Side-chain edits in a minibinder against a DUF1844 domain-containing protein

The target was a DUF1844 domain-containing protein from Microvirga.

Target sequence: MTDSAALCANETSEELQGQPEPSGLPLTPQALIDVLIDIDLAYERKCKELSKSNLGATLQYHLLEKLRVQHSEQREPFAQRLIALQDELKAKGDS

Starting sequence of the 63-residue binder: MEELADRMIREFKREYPGKSEELLEELEELMRRAARRFAGASERRALAMFREIIEFYRRVLED

Folding the sequences together gives this model.
């Protein structure tokens, strides 16, 4: 009757939120940029909430670093798709 | 934030007069949407996104 409070909060809900992406990536620049905006805003919100929390400087630093890495990894495939779309549009207009 | 986006849109249109109106409309919509979504967020992040949008369309147009 004593143990269900401590640990679970930390592991379960964090992973749910990181992957709202559909597999069939959108093929328009608008949709890709929209996703990048979502990623950037979620990152800013998480950093802001972390700054407001009262966790102590060492723990805050480690969590901020983790957020930064996650942000970069989340962004990268969509940013690469945007470049591929550029090349596609240029090839079409080039001729 | 909208004011900054508007300024960057105007500047871009002046650099590429008479270019594809369809692409310029798309740029305008994206810049304005980004400006609204970044309202209250850091200006530095909004600027970075605005620059990414503009660079995308610049590379397409400068071909």
């Amino acid at each position: 009757m004593t143990d269900s409070a401590a640990l679970c909060a930390n592991e379960t809900s964090e992973e749910l939120q990181g992957q709202p992406e559909p597999s069939g990536l959108p093929l328009t620049p608008q949709a890709l940029i929209d996703v990048l905006i979502d990623i950037d805003l979620a990152y800013e919100r998480k950093c802001k909430e972390l700054s407001k929390s009262n966790l102590g400087a060492t723990l805050q630093y480690h969590l901020l670093e983790k957020l930064r890495v996650q942000h970069s990894e989340q962004r990268e495939p969509f940013a690469q798709r945007l470049i591929a779309l550029q090349d596609e549009l240029k090839a079409k207009g080039d001729s | 934030m909208e004011e900054l986006a508007d300024r960057m849109i105007r500047e871009f249109k002046r650099e590429y007069p008479g270019k594809s109106e369809e692409l310029l409309e798309e740029l305008e919509e994206l810049m304005r949407r980004a400006a609204r979504r970044f309202a209250g967020a850091s200006e530095r992040r909004a600027l970075a996104m605005f620059r990414e949008i503009i660079e995308f369309y610049r590379r397409v147009l400068e071909d």

All structures and binding outcomes described here are computed predictions, and none was checked by experiment.

The first mutant, Y16N/R45M, was predicted to hold the target more tightly than the starting design. Binder position 16, in a loop, made no steady contact with either side chain. In helix 3, R45 had rested only against target Y43, whereas methionine also reached D40 and E44. This broader packing was the likelier source of the gain, although neither edit was tested alone. The mutant became the baseline.

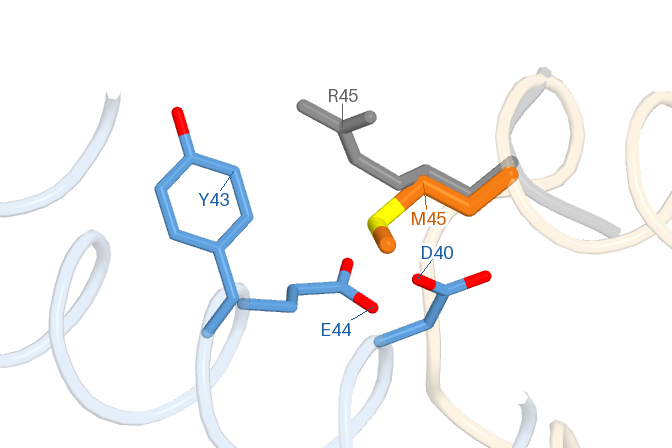
R45M beside target D40, Y43 and E44, with the old side chain in gray, the new one in orange and target residues in blue. In every panel, a dashed line is a polar contact in that particular model; only those that persist from model to model count as bonds in the text.

With L30E/R37M on the binder, predicted binding fell far below the baseline. In helix 2, L30 had lain against target Q30 and I33, while R37 had formed salt bridges with D34 and D38 and touched I37 and L41. The mutant could not be placed reliably on the target. Putting a charge beside I33 and removing the partner of two aspartates were both plausible causes.

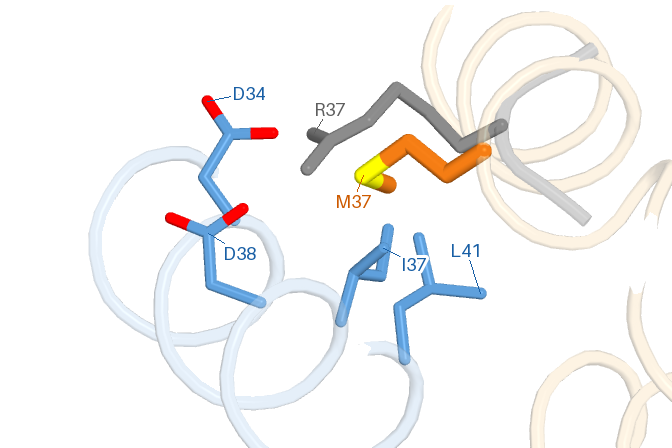
R37M, overlaid on the baseline pose, with target D34, I37, D38 and L41.

The computed verdict on S42Y/Y57L was greatly reduced binding. The binder's loop residue S42 had made a backbone hydrogen bond with target E44, and Y57 in helix 3 had only grazed P29 and Q30. Again no trustworthy pose emerged, and these modest contacts did not explain so large a loss.

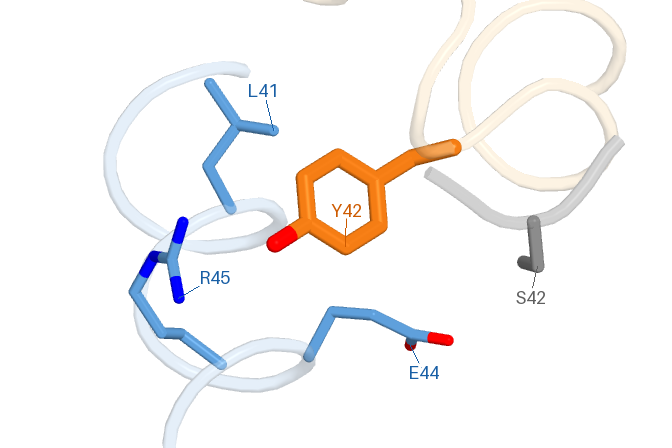
S42Y near target L41, E44 and R45.

The E62Q edit left predicted affinity about the same. Near the binder's C-terminus, glutamate and glutamine alike just brushed target K90, so the charge seemed to matter little. The baseline was retained.

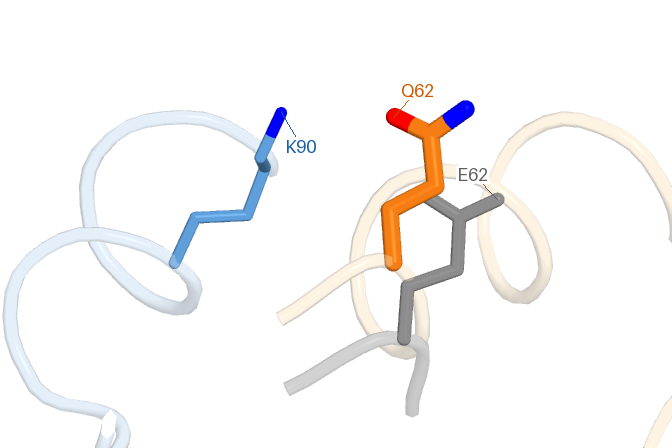
E62Q beside target K90.

F56Y/R59W, both in helix 3, gave poorer predicted binding. Binder F56 had nestled among target P29, L82, L85, Q86 and L89. Tyrosine gained a backbone hydrogen bond with Q86 but lost L85 and L89, perhaps because its hydroxyl suited this leucine-rich patch poorly. At binder position 59, tryptophan gave up arginine's hydrogen bond to Q86 while adding packing and a backbone hydrogen bond with K90. Either edit could have been responsible.

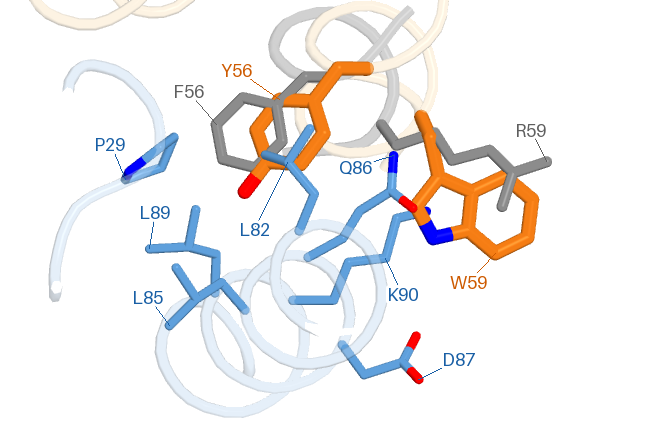
F56Y/R59W among target P29, L82, L85, Q86, D87, L89 and K90.

Carrying F38W/V60A, the binder was expected to attach far less firmly. In helix 2, F38 had covered target I37, D40 and L41, and the bulkier tryptophan lost I37. In helix 3, shortening V60 to alanine kept target L89 but lost Q86. Binder R59 also came close to the similarly charged target K90. Thinner packing on both helices probably contributed.

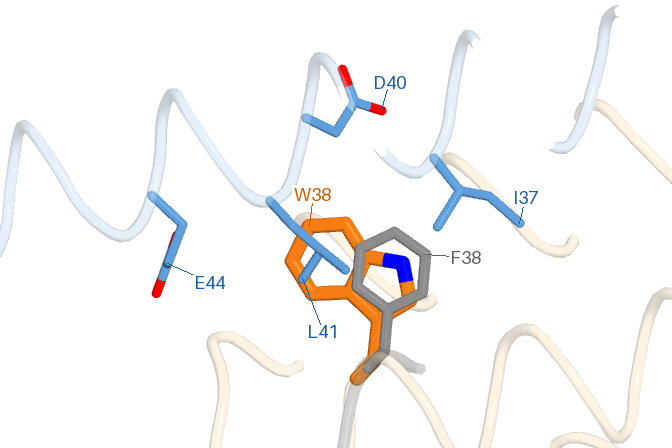
F38W with target I37, D40, L41 and E44.

L30I tightened the binder's predicted hold on the target. Isoleucine kept leucine's contacts with target Q30 and I33 and added P29, while binder R37 gained a hydrogen bond to the backbone of target D34. Since the two side chains are isomers, the benefit presumably came from shape, with branching nearer the backbone fitting this surface better. The edit entered the baseline.

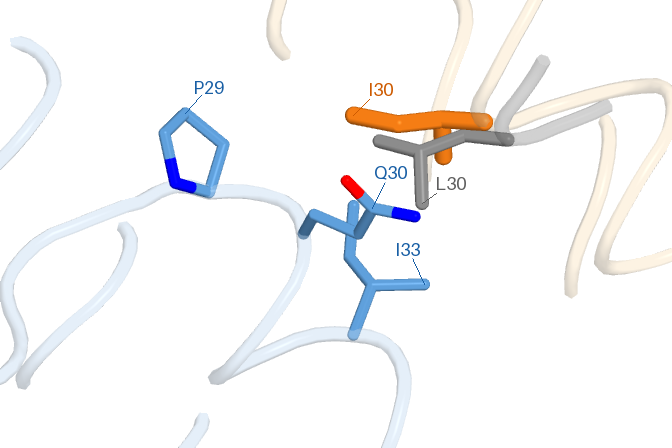
L30I against target P29, Q30 and I33.

With R37Y/E52Y, computed binding was down from the baseline. Tyrosine at binder position 37 still touched target I37 but lost the salt bridges to D34 and D38 and the bond to the D34 backbone. In helix 3, E52Y exchanged a salt bridge with target R75 for packing on L36 and L82, and binder F56 slipped off target L85. The new nonpolar contacts apparently did not make up for the lost charge pairs.

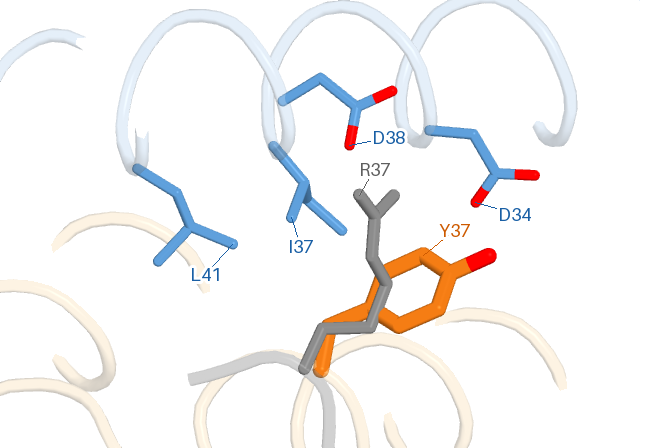
R37Y with target D34, I37, D38 and L41.

For M49Q, the prediction was reduced binding. From helix 3, M49 had spanned target I33, L36 and I37, whereas glutamine touched only I37. The side chains are similar in length, so the likely problem was a polar amide facing an aliphatic surface.

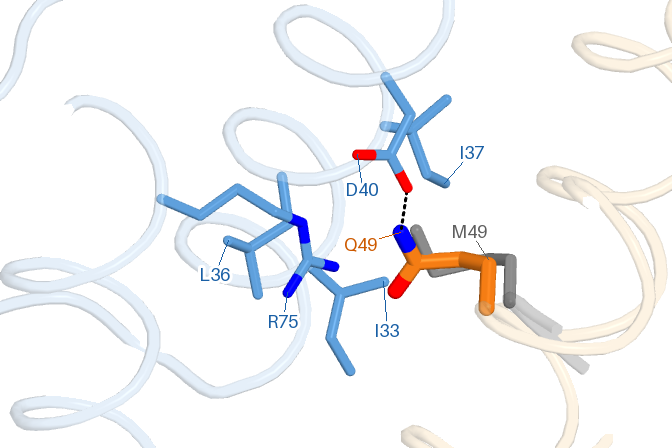
M49Q facing target I33, L36, I37, D40 and R75.

The F38H/R59A edits severely compromised predicted affinity. The smaller, more polar histidine kept target I37 but lost L41, and alanine kept Q86 but lost the backbone hydrogen bond with K90. Binder R37 also lost its bond to the backbone of target D34. The loss may have reflected these changes together.

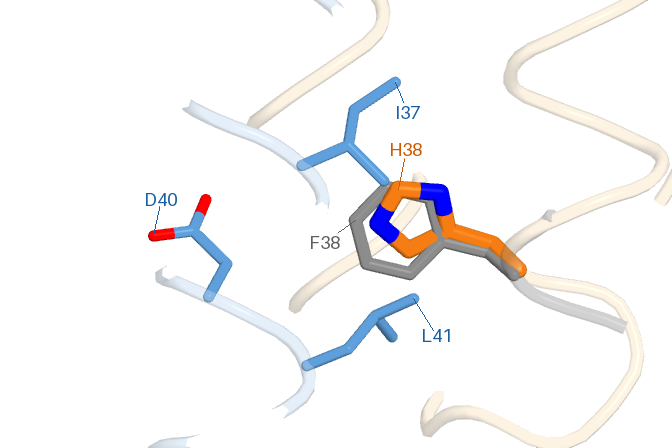
F38H beside target I37, D40 and L41.

F38M/R59Y yielded improved binding in the model. Methionine preserved phenylalanine's packing on target I37 and L41. Tyrosine kept arginine's contact with Q86 and backbone hydrogen bond with K90, added packing on D87 and K90, and hydrogen-bonded to D87. Binder S42 also gained a hydrogen bond to target E44. The richer contacts pointed to Y59, though its contribution was not isolated, and both edits joined the baseline.

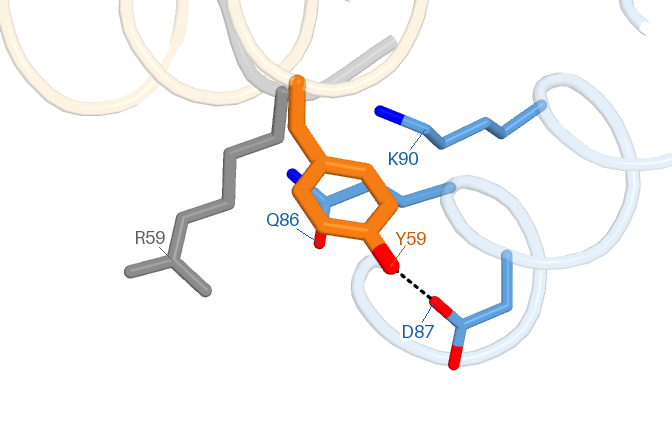
R59Y with target Q86, D87 and K90.

A binder carrying M45H/Y57L was predicted to attach much less firmly. M45 had lain on target D40 and E44; histidine traded D40 for Y43 and hydrogen-bonded to E44. Leucine lost Y57's faint contact with target P29. Elsewhere, binder M38 and M49 lost target L41 and I33, respectively, while binder E55 and F56 gained backbone hydrogen bonds with Q86. Both mutants containing Y57L had fared very badly, hinting that the tyrosine supported the binder's own fold, but this edit was never made alone.

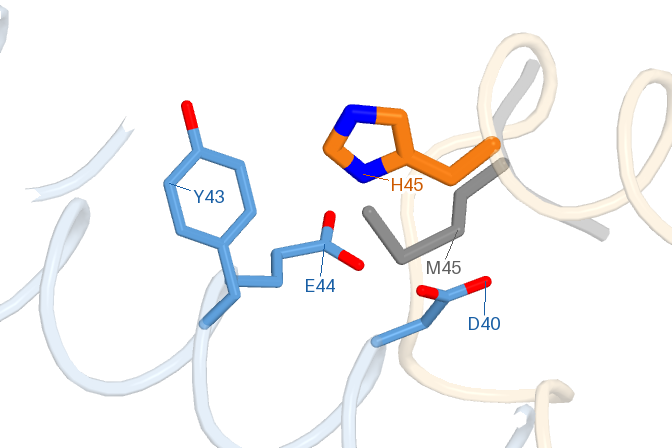
M45H with target D40, Y43 and E44.

V60R/D63N left the modelled hold on the target about as it was. Arginine, probably through its aliphatic stem, touched target Q86 and L89 as valine had. At the binder's terminus, asparagine removed a like-charge approach to target D94 and skimmed K90. Binder R33 stopped packing on target D34, and binder F56 on L89. Neither edit was kept.

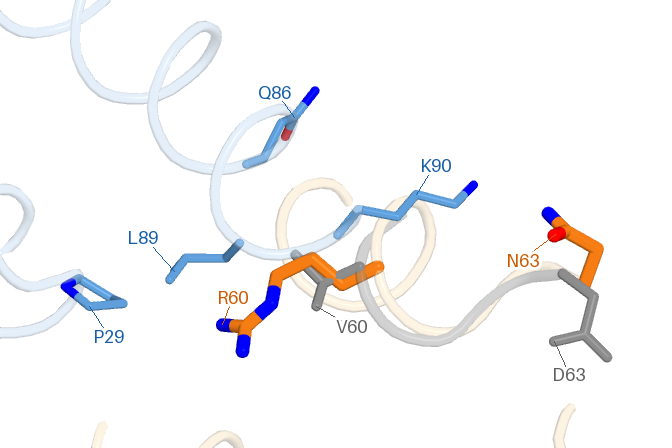
V60R/D63N near target P29, Q86, L89 and K90.

With A35G/V60R, predicted binding was essentially flat. Binder position 35, in helix 2, had no steady target contact before or after, and R60 again reached target Q86 and L89. Binder M38 lost target L41 and binder F56 lost L89, evidently at little net cost. The baseline stood.

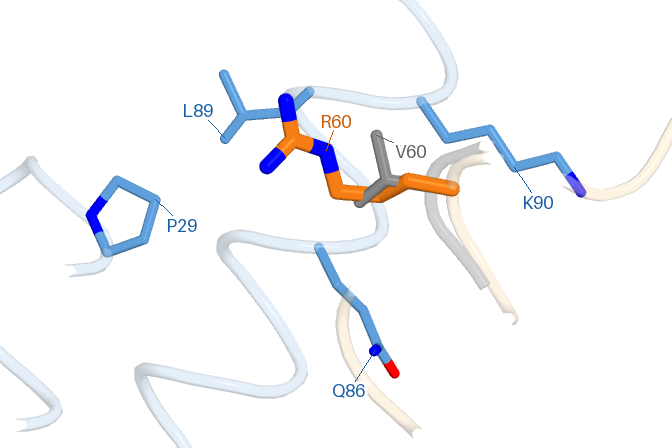
V60R with target P29, Q86, L89 and K90.

The computed verdict on R33L/E52I was weaker binding. In helix 2, R33 had lain along target Q30 and D34 and formed a salt bridge with the latter, which leucine only grazed. Isoleucine replaced E52's salt bridge to target R75 with glancing contacts on I33, R75 and L82. Two charge pairs were thus given up for little packing, a likely reason for the decline.

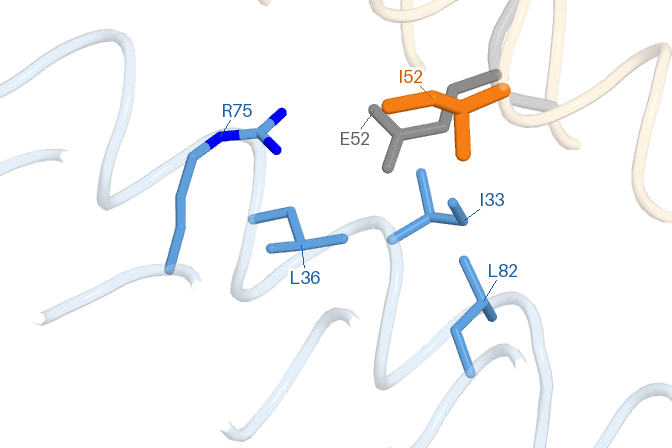
E52I near target I33, L36, R75 and L82.

The E52K edit lowered predicted affinity. Lysine could not pair with target R75 and settled against L82, while binder M38 lost target L41. This single edit gave the clearest indication that binder position 52 benefited from a negative charge opposite R75.

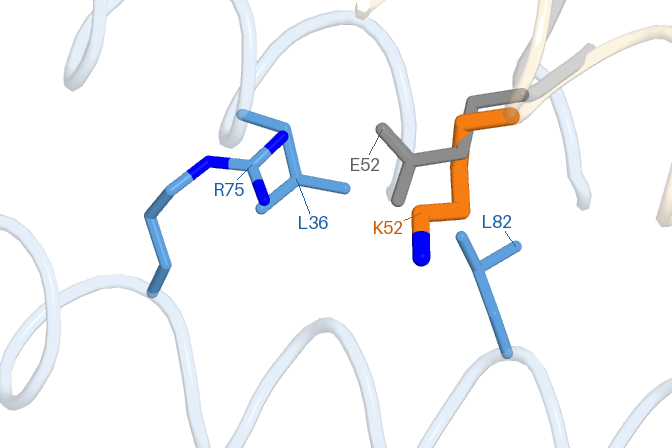
E52K with target L36, R75 and L82.

I30F/R33Y resulted in far poorer predicted binding. Phenylalanine touched target P29, Q30 and I33, just as isoleucine had. Tyrosine replaced R33's salt bridge to target D34 with a hydrogen bond and shifted its packing from Q30 to I37, while binder R37 lost its bond to the D34 backbone. Weaker pairing with D34 and crowding by two rings were possible causes, although the contacts alone hardly accounted for the size of the drop.

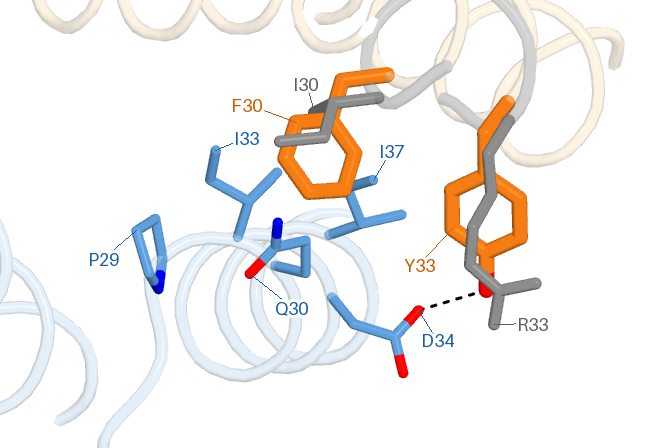
I30F/R33Y against target P29, Q30, I33, D34 and I37.

Carrying D63N alone, the binder was expected to attach about as firmly as the baseline. Asparagine relieved the like-charge approach to target D94 but only brushed K90 and D94, and binder M38 lost target L41. Repulsion at this probably mobile chain end seemed unimportant, and the edit was not kept.

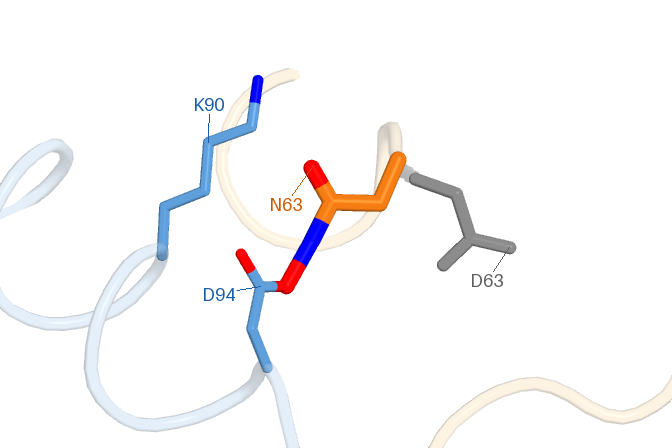
D63N beside target K90 and D94.

The best design was therefore Y16N/L30I/F38M/R45M/R59Y, which had a confidently modelled interface and was predicted to bind far better than the starting design.

Final sequence: MEELADRMIREFKRENPGKSEELLEELEEIMRRAARRMAGASERMALAMFREIIEFYRYVLED

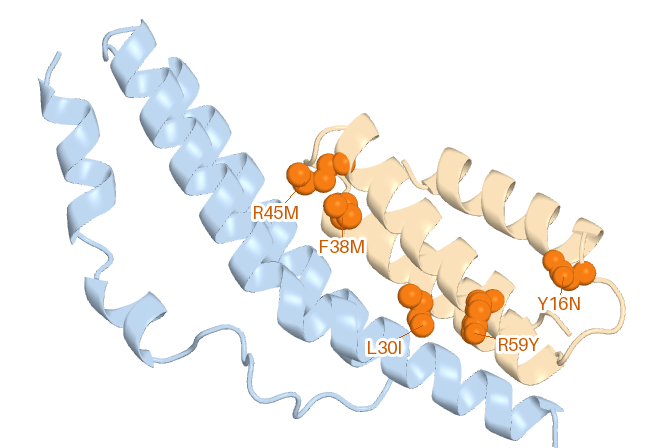
The final complex, with the target in pale blue, the binder in pale orange and the side chains that differ from the start as orange spheres.

Overall, the predictions favored nonpolar packing along the target's helices, flanked by complementary charges. The packing came from binder I30, M49 and I53 around target I33, M38 on target I37 and L41, M45 on target D40 and E44, and F56 among target P29, L82, L85 and L89. The charges were binder R33 and R37 opposite target D34 and D38, and binder E52 opposite target R75. Tyrosine at binder position 59 appeared to suit target Q86, D87 and K90, whereas position 60 accepted valine or arginine, and positions 62 and 63 tolerated losing their charge.

The predictions argued most directly against glutamine at binder position 49 and charge reversal at 52. Less certainly, because the edits came in pairs, they disfavored removing either helix 2 arginine at 33 or 37, a charge or ring at 30, tryptophan or histidine at 38, histidine at 45, a hydroxyl on F56, alanine at 59 or 60, and replacing S42 or Y57.